The target is an acylphosphatase from Bacillota, with the sequence: MMKRVNIEIFGRVQGVGFRYYSTQKANKLNISGWVTNRIDGSVEIDAQGEEKSIEKFIEWTKSGPSYARVDNINIKEKEIKDLENHEFNIR

The starting binder is a 123-residue nanobody (VHH): EVQVVESGGGLVQPGGSLRLSCAASGFTFNRKNRNVAWYRQAPGNQHERVAIITSRSDTDYPDSVKGRFTISRDNAKNTGYLQMNSLKSEDTAVYYCARESVSRNVITIRFYWGQGTQVTVSS

The site spans a target helix (E55 to S63), the following loop (G64 to A68) and a strand (R69 to E77). The binder's CDR1 and CDR2 face the helix, while its framework meets the loop. CDR3 runs alongside the strand, with binder residues 107, 109 and 111 making backbone hydrogen bonds to target I75, I73 and D71. Numbering is sequential along each chain and follows no antibody scheme.

All structures and binding changes here are computed predictions, with nothing measured at the bench. Each variant applies several mutations to the best design so far, initially the starting nanobody.

The first variant combines S55H and E100Y. Binder S55, in CDR2, only grazes target E59, while E100, in CDR3, lies against target K62 and forms a salt bridge with it. The predicted effect is negative. No reliable pose emerges, so the new contacts are unknown, but losing the negative charge beside the lysine is a plausible cost.

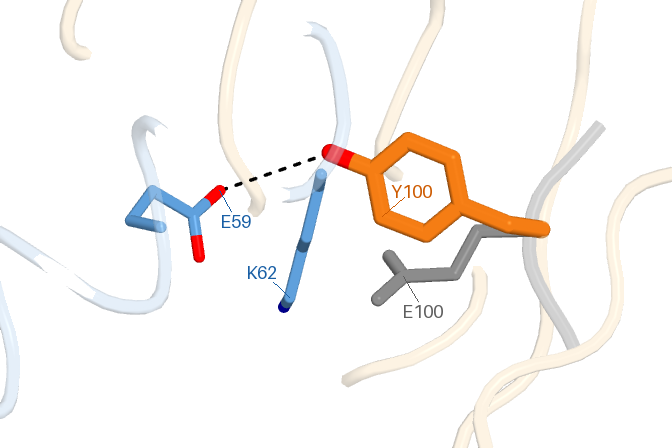
E100Y is shown near target E59 and K62, with the old side chain in gray, the new one in orange and target residues in blue. In every panel, a dashed line is a polar contact in that particular model; the text counts only contacts that most of the models share.

Next come N35R, S55T and R110P. Binder N35, in CDR1, hydrogen-bonds to target E59, which S55 brushes, and R110 rests on and hydrogen-bonds to target N72. This set is predicted to impair binding, and the binder cannot be placed with confidence. Proline restricts the backbone and may distort the CDR3 strand, though the other mutations could also contribute.

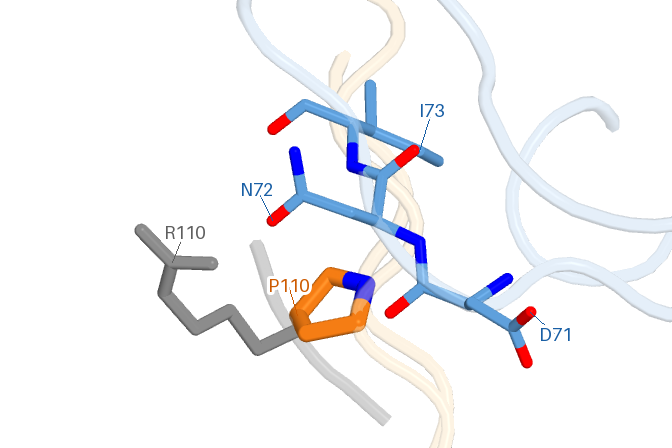
R110P is shown near target D71, N72 and I73, with the variant overlaid on the earlier design's pose.

E100W and I107Y replace the binder's salt-bridge partner for target K62 and a residue that holds target I75 through its backbone. The variant is predicted to bind worse. Its pose is uncertain, but once again an aromatic ring replaces the acid, which probably leaves the lysine without a countercharge.

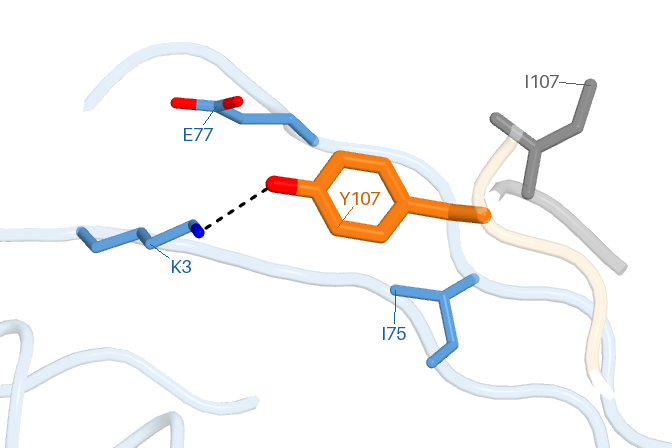
I107Y is shown with target K3, I75 and E77.

Another variant carries N35G, R110Y and F111Y. Binder N35 and R110 hydrogen-bond to target E59 and N72, respectively, and F111 nestles against target K62, V70 and D71, between helix and strand. The predicted effect is negative, with no dependable pose. Lost hydrogen bonds could be responsible, as could a hydroxyl added in a snug space.

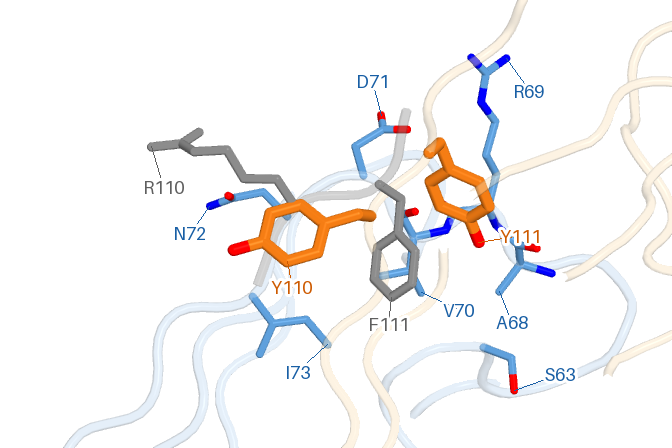
F111Y and R110Y are overlaid on the earlier design's pose, beside target S63 and A68 through I73.

I52Q and F111R alter a CDR2 residue that skims target S63 and the ring lying against target K62, V70 and D71. Together they are predicted to impair binding. There is no trustworthy pose to inspect, but a positive charge seems a poor substitute for a nonpolar ring beside a lysine and a valine.

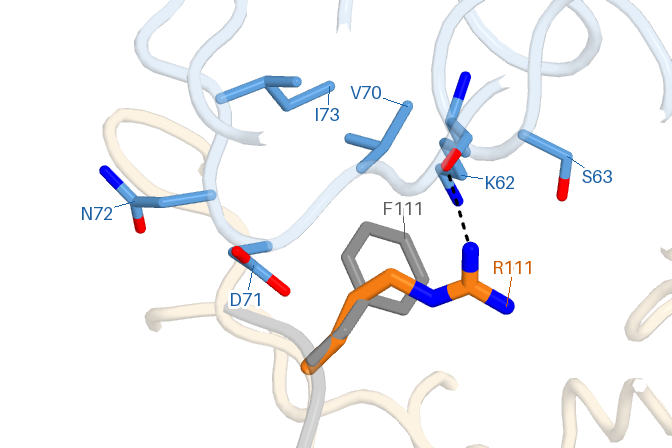
F111R is shown among target K62, S63 and V70 through I73.

S55N and F111K change the binder's light contact with target E59 and, again, the ring between helix and strand. This variant is predicted to bind worse, and its placement is unresolved. A flexible, charged lysine presumably cannot supply the flat packing surface of phenylalanine.

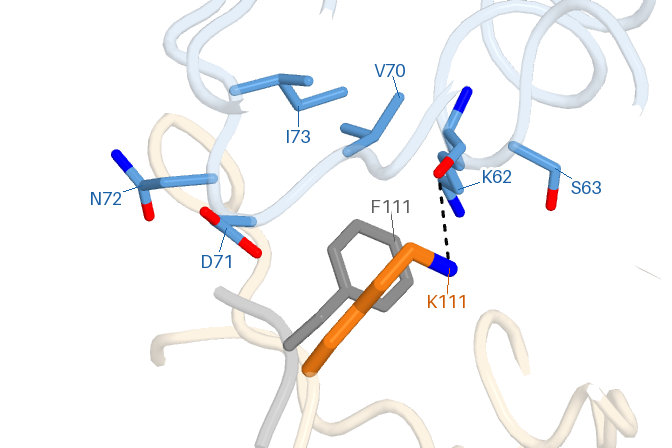
F111K is shown with target K62, S63 and V70 through I73.

I109M and R110D are neighbors in CDR3. Binder I109 presses against target K62 and I73, and R110 against target N72, to which it also hydrogen-bonds. The predicted effect is negative, so the starting nanobody remains the best design so far. Without a reliable pose, one can only suggest that methionine and aspartate favor a strand less than the residues they replace.

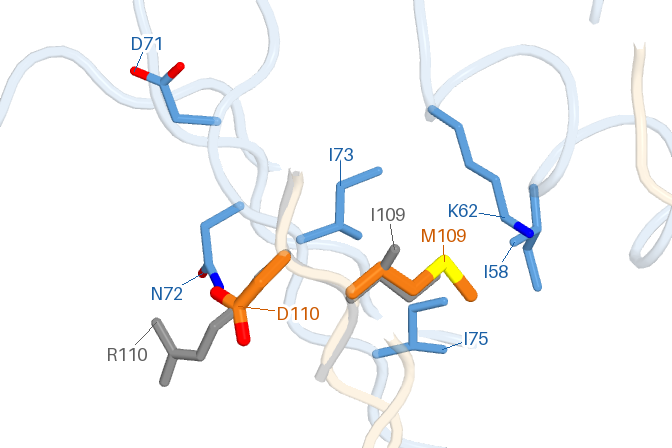
I109M and R110D are shown with target I58, K62, D71 through I73, and I75.

R56F and I107L sit in different loops. Binder R56, in CDR2, forms a salt bridge with target E55, while I107 pairs with the backbone of target I75. The variant is predicted to bind far better and becomes the best design so far. F56 now lies across target E55, K56 and E59, and L107 adds packing against target I75 while keeping the backbone bond. Charged side chains have hydrocarbon stems, which may offer the ring a shelf. The added packing apparently outweighs the lost salt bridge and lost hydrogen bonds to target N72 and N74, though neither mutation can take sole credit.

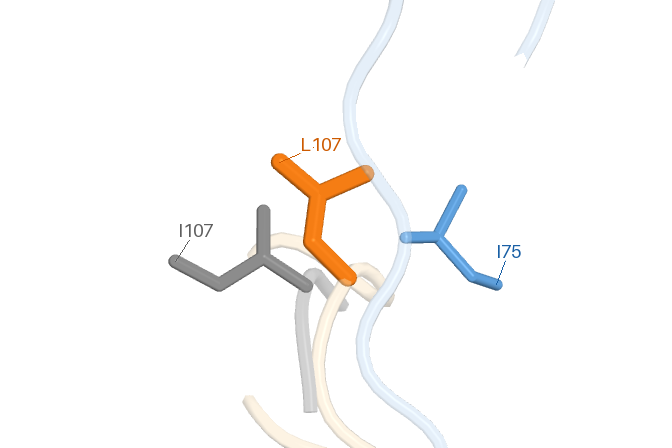
I107L is shown beside target I75.

On this new background come F56M and E100D, replacing the ring on the target helix and shortening the acid that meets target K62. The predicted effect is strongly negative. M56 touches only target K56, and D100 keeps the salt bridge but no longer lies against the lysine. Both retain their general chemical character, which suggests that shape and reach matter too.

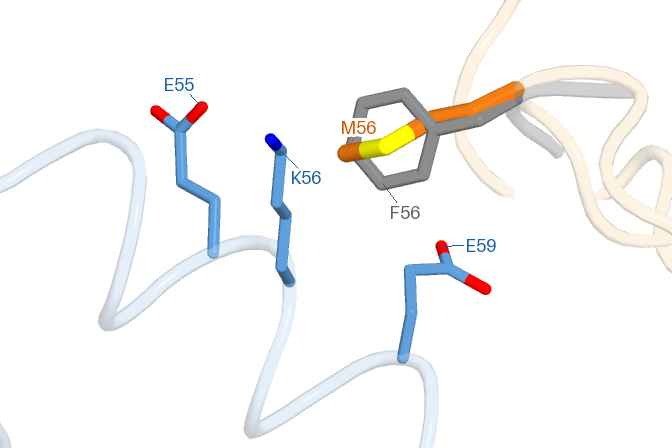
F56M is shown with target E55, K56 and E59.

L107Y and F111M change the leucine on target I75 and the ring that now contacts target K62, V70, D71 and I73. The pair is predicted to impair binding. Y107 preserves the leucine's contacts, whereas M111 holds on to target D71 alone, making reduced packing at binder position 111 the likelier cause.

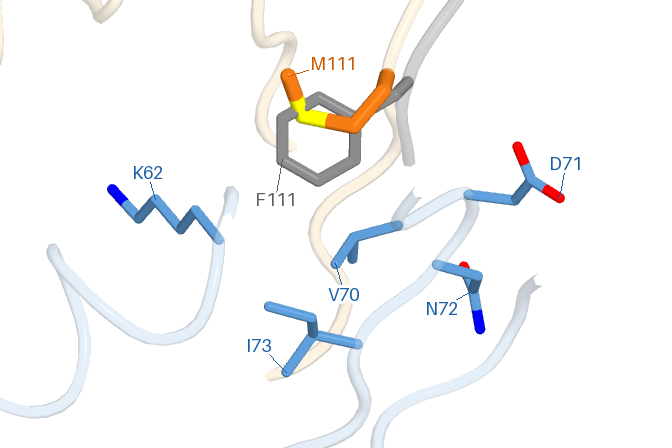
F111M is shown with target K62 and V70 through I73.

V106G and T108F modify two lightly engaged CDR3 residues: V106 grazes target I75, and T108 skims target N72, I73 and N74. The predicted effect is positive, and both mutations are carried forward. F108 settles against target N74, while G106 stays peripheral. The ring may cover the strand more fully, and glycine may let the loop adjust, although binder I109 and F111 each give up some packing.

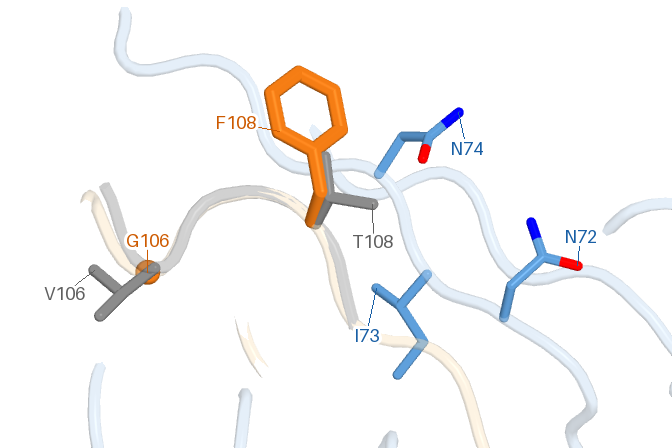
T108F and V106G are shown with target N72, I73 and N74.

F56D, L107Y and F108T replace binder residues resting on target E55 and E59, on I75, and on N74, respectively. The variant is predicted to bind far worse. D56 makes no lasting contact and T108 hardly reaches the strand, although Y107 gains hydrogen bonds to target K3 and E77. Those bonds seem unable to offset losing both rings and placing an acid near two target glutamates.

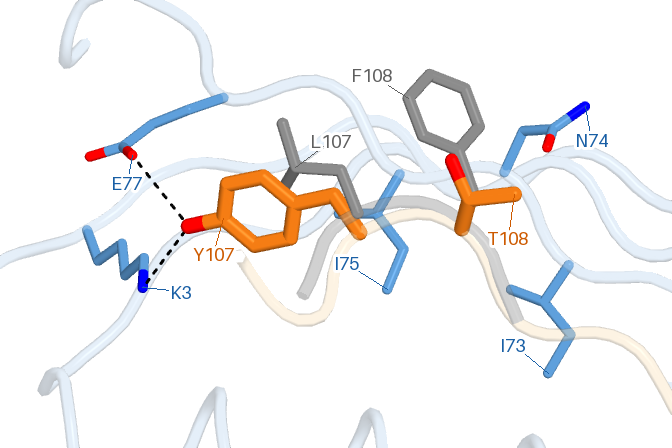
L107Y and F108T are shown with target K3, I73, N74, I75 and E77.

The next combination is S55Y, I109A and F111R. Binder S55 now hydrogen-bonds to target E59, I109 lies on target I73, and F111 meets target K62, V70 and D71. These mutations are predicted to impair binding greatly. The pose shifts: R111 hydrogen-bonds to target S63 and the K62 backbone, Y55 scarcely meets target E59, and binder R49 loses contacts with target S63 and P65. A109 still touches target I73 and also reaches K62. Arginine may be pulling the interface out of place to find polar partners.

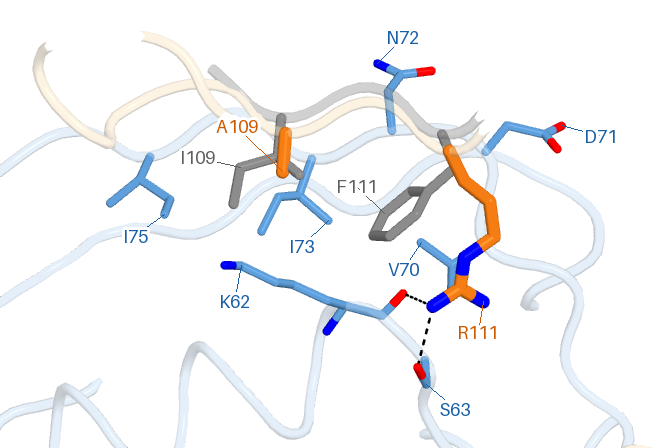
F111R and I109A are shown with target K62, S63, V70 through I73, and I75.

N35H, T54S and S55R all surround target E59, which accepts hydrogen bonds from binder N35 and S55 and lies against T54. The trio is predicted to improve binding and joins the best design so far. H35 hydrogen-bonds to target E59 and S63 and leans on K62, S54 keeps the threonine's contact, and R55 adds a salt bridge to target E59. This richer polar network probably outweighs bringing R55 close to the like charge of target K62.

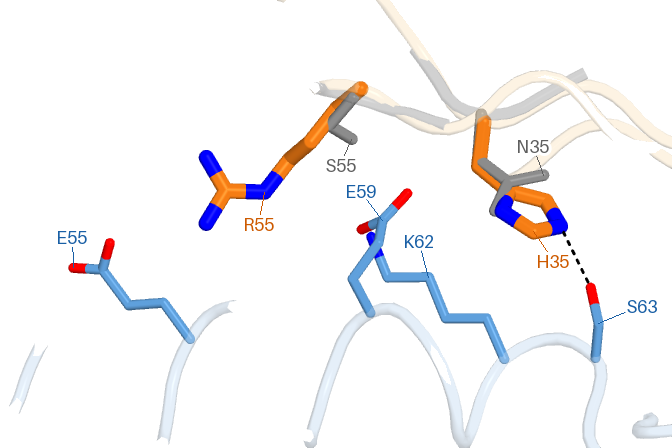
S55R and N35H are shown with target E55, E59, K62 and S63.

H35Q, R55Y and L107F exchange the histidine spanning target E59, K62 and S63, the arginine paired with target E59, and the leucine on target I75. The result is predicted to bind worse. Q35 only brushes the helix, and Y55 retains just a backbone hydrogen bond to target E59. F107 extends its packing to target E77, but the thinner network on the helix and lost framework contacts with target R12 and P65 likely matter more.

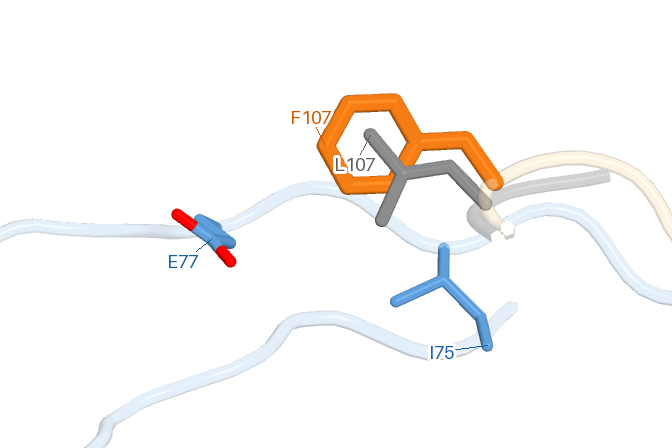
L107F is shown beside target I75 and E77.

E100N and F108G replace the acid paired with target K62 and the ring on target N74. Their predicted effect is negative. N100 still touches the lysine but cannot form a salt bridge, G108 merely grazes target I73, and binder H35 loses its hydrogen bonds to the helix. Any of these losses could contribute.

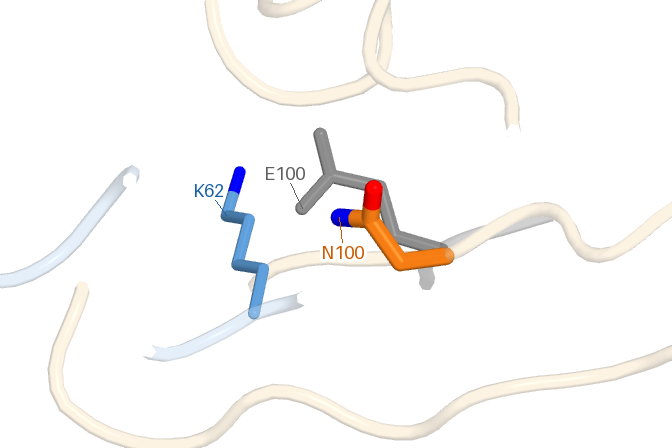
E100N is shown beside target K62.

H35Y and F111Q alter two binder residues that touch target K62. H35 also bonds to target E59 and S63, while F111 contacts target V70, D71 and I73. The predicted effect is strongly negative, and no convincing pose results. Tyrosine may be too large for the histidine's place, and glutamine too polar for the phenylalanine's.

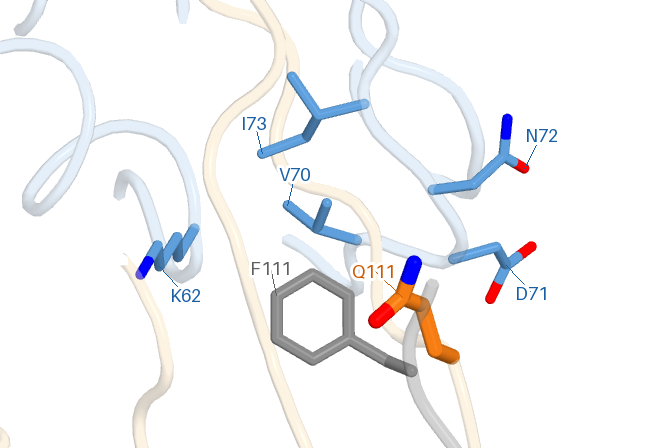
F111Q is overlaid on the earlier design's pose, near target K62 and V70 through I73.

S54H, F56P and I109Y change the serine against target E59, the ring across target E55, K56 and E59, and the isoleucine on target I73. This variant is predicted to bind far worse. H54 gains a hydrogen bond to target E59, and Y109 spreads over target K62, I73 and I75. However, P56 has no stable contact, and binder H35 loses its hydrogen bonds. A loosened hold on the helix is the likely explanation, despite the gains elsewhere.

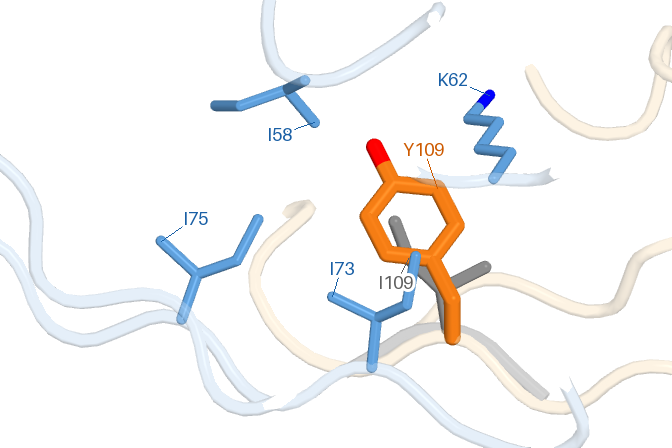
I109Y is shown with target I58, K62, I73 and I75.

The best design overall carries N35H, T54S, S55R, R56F, V106G, I107L and T108F, and is predicted to bind far better than the start, with a confidently modelled interface. Its sequence is: EVQVVESGGGLVQPGGSLRLSCAASGFTFNRKNRHVAWYRQAPGNQHERVAIISRFSDTDYPDSVKGRFTISRDNAKNTGYLQMNSLKSEDTAVYYCARESVSRNGLFIRFYWGQGTQVTVSS

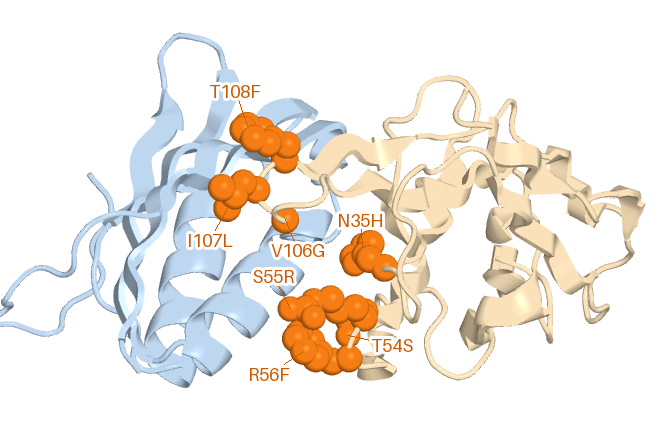
The final complex is shown with the target in pale blue, the binder in pale orange and the side chains that differ from the start as orange spheres.

Because the mutations always came in groups, the preference at each position is an inference. Along the target strand, the predictions favor a CDR3 that keeps its backbone pairing and adds nonpolar cover: L107 on target I75, F108 on target N74, I109 on target I73, and F111 between strand and helix. Every variant replacing binder I109 or F111 is predicted to bind worse.

On the target helix, the predictions favor an aromatic ring at binder position 56, next to polar partners for target E59 and S63, supplied by H35 and R55 with a small residue at 54. Glutamate at binder position 100 offers target K62 both charge and reach. In the binder framework, E48 and R49 hold the target loop, Q46 and H47 meet target R12, and W113 covers target R69 and D71, though no variant tests these positions.

The predictions argue against removing the binder's rings at 56, 108 or 111, putting a charged or polar side chain at 111, shortening or neutralizing E100, and introducing proline at 56 or 110. New contacts in one place often fail to make up for such losses in another, so the favored binder holds the helix and the strand together.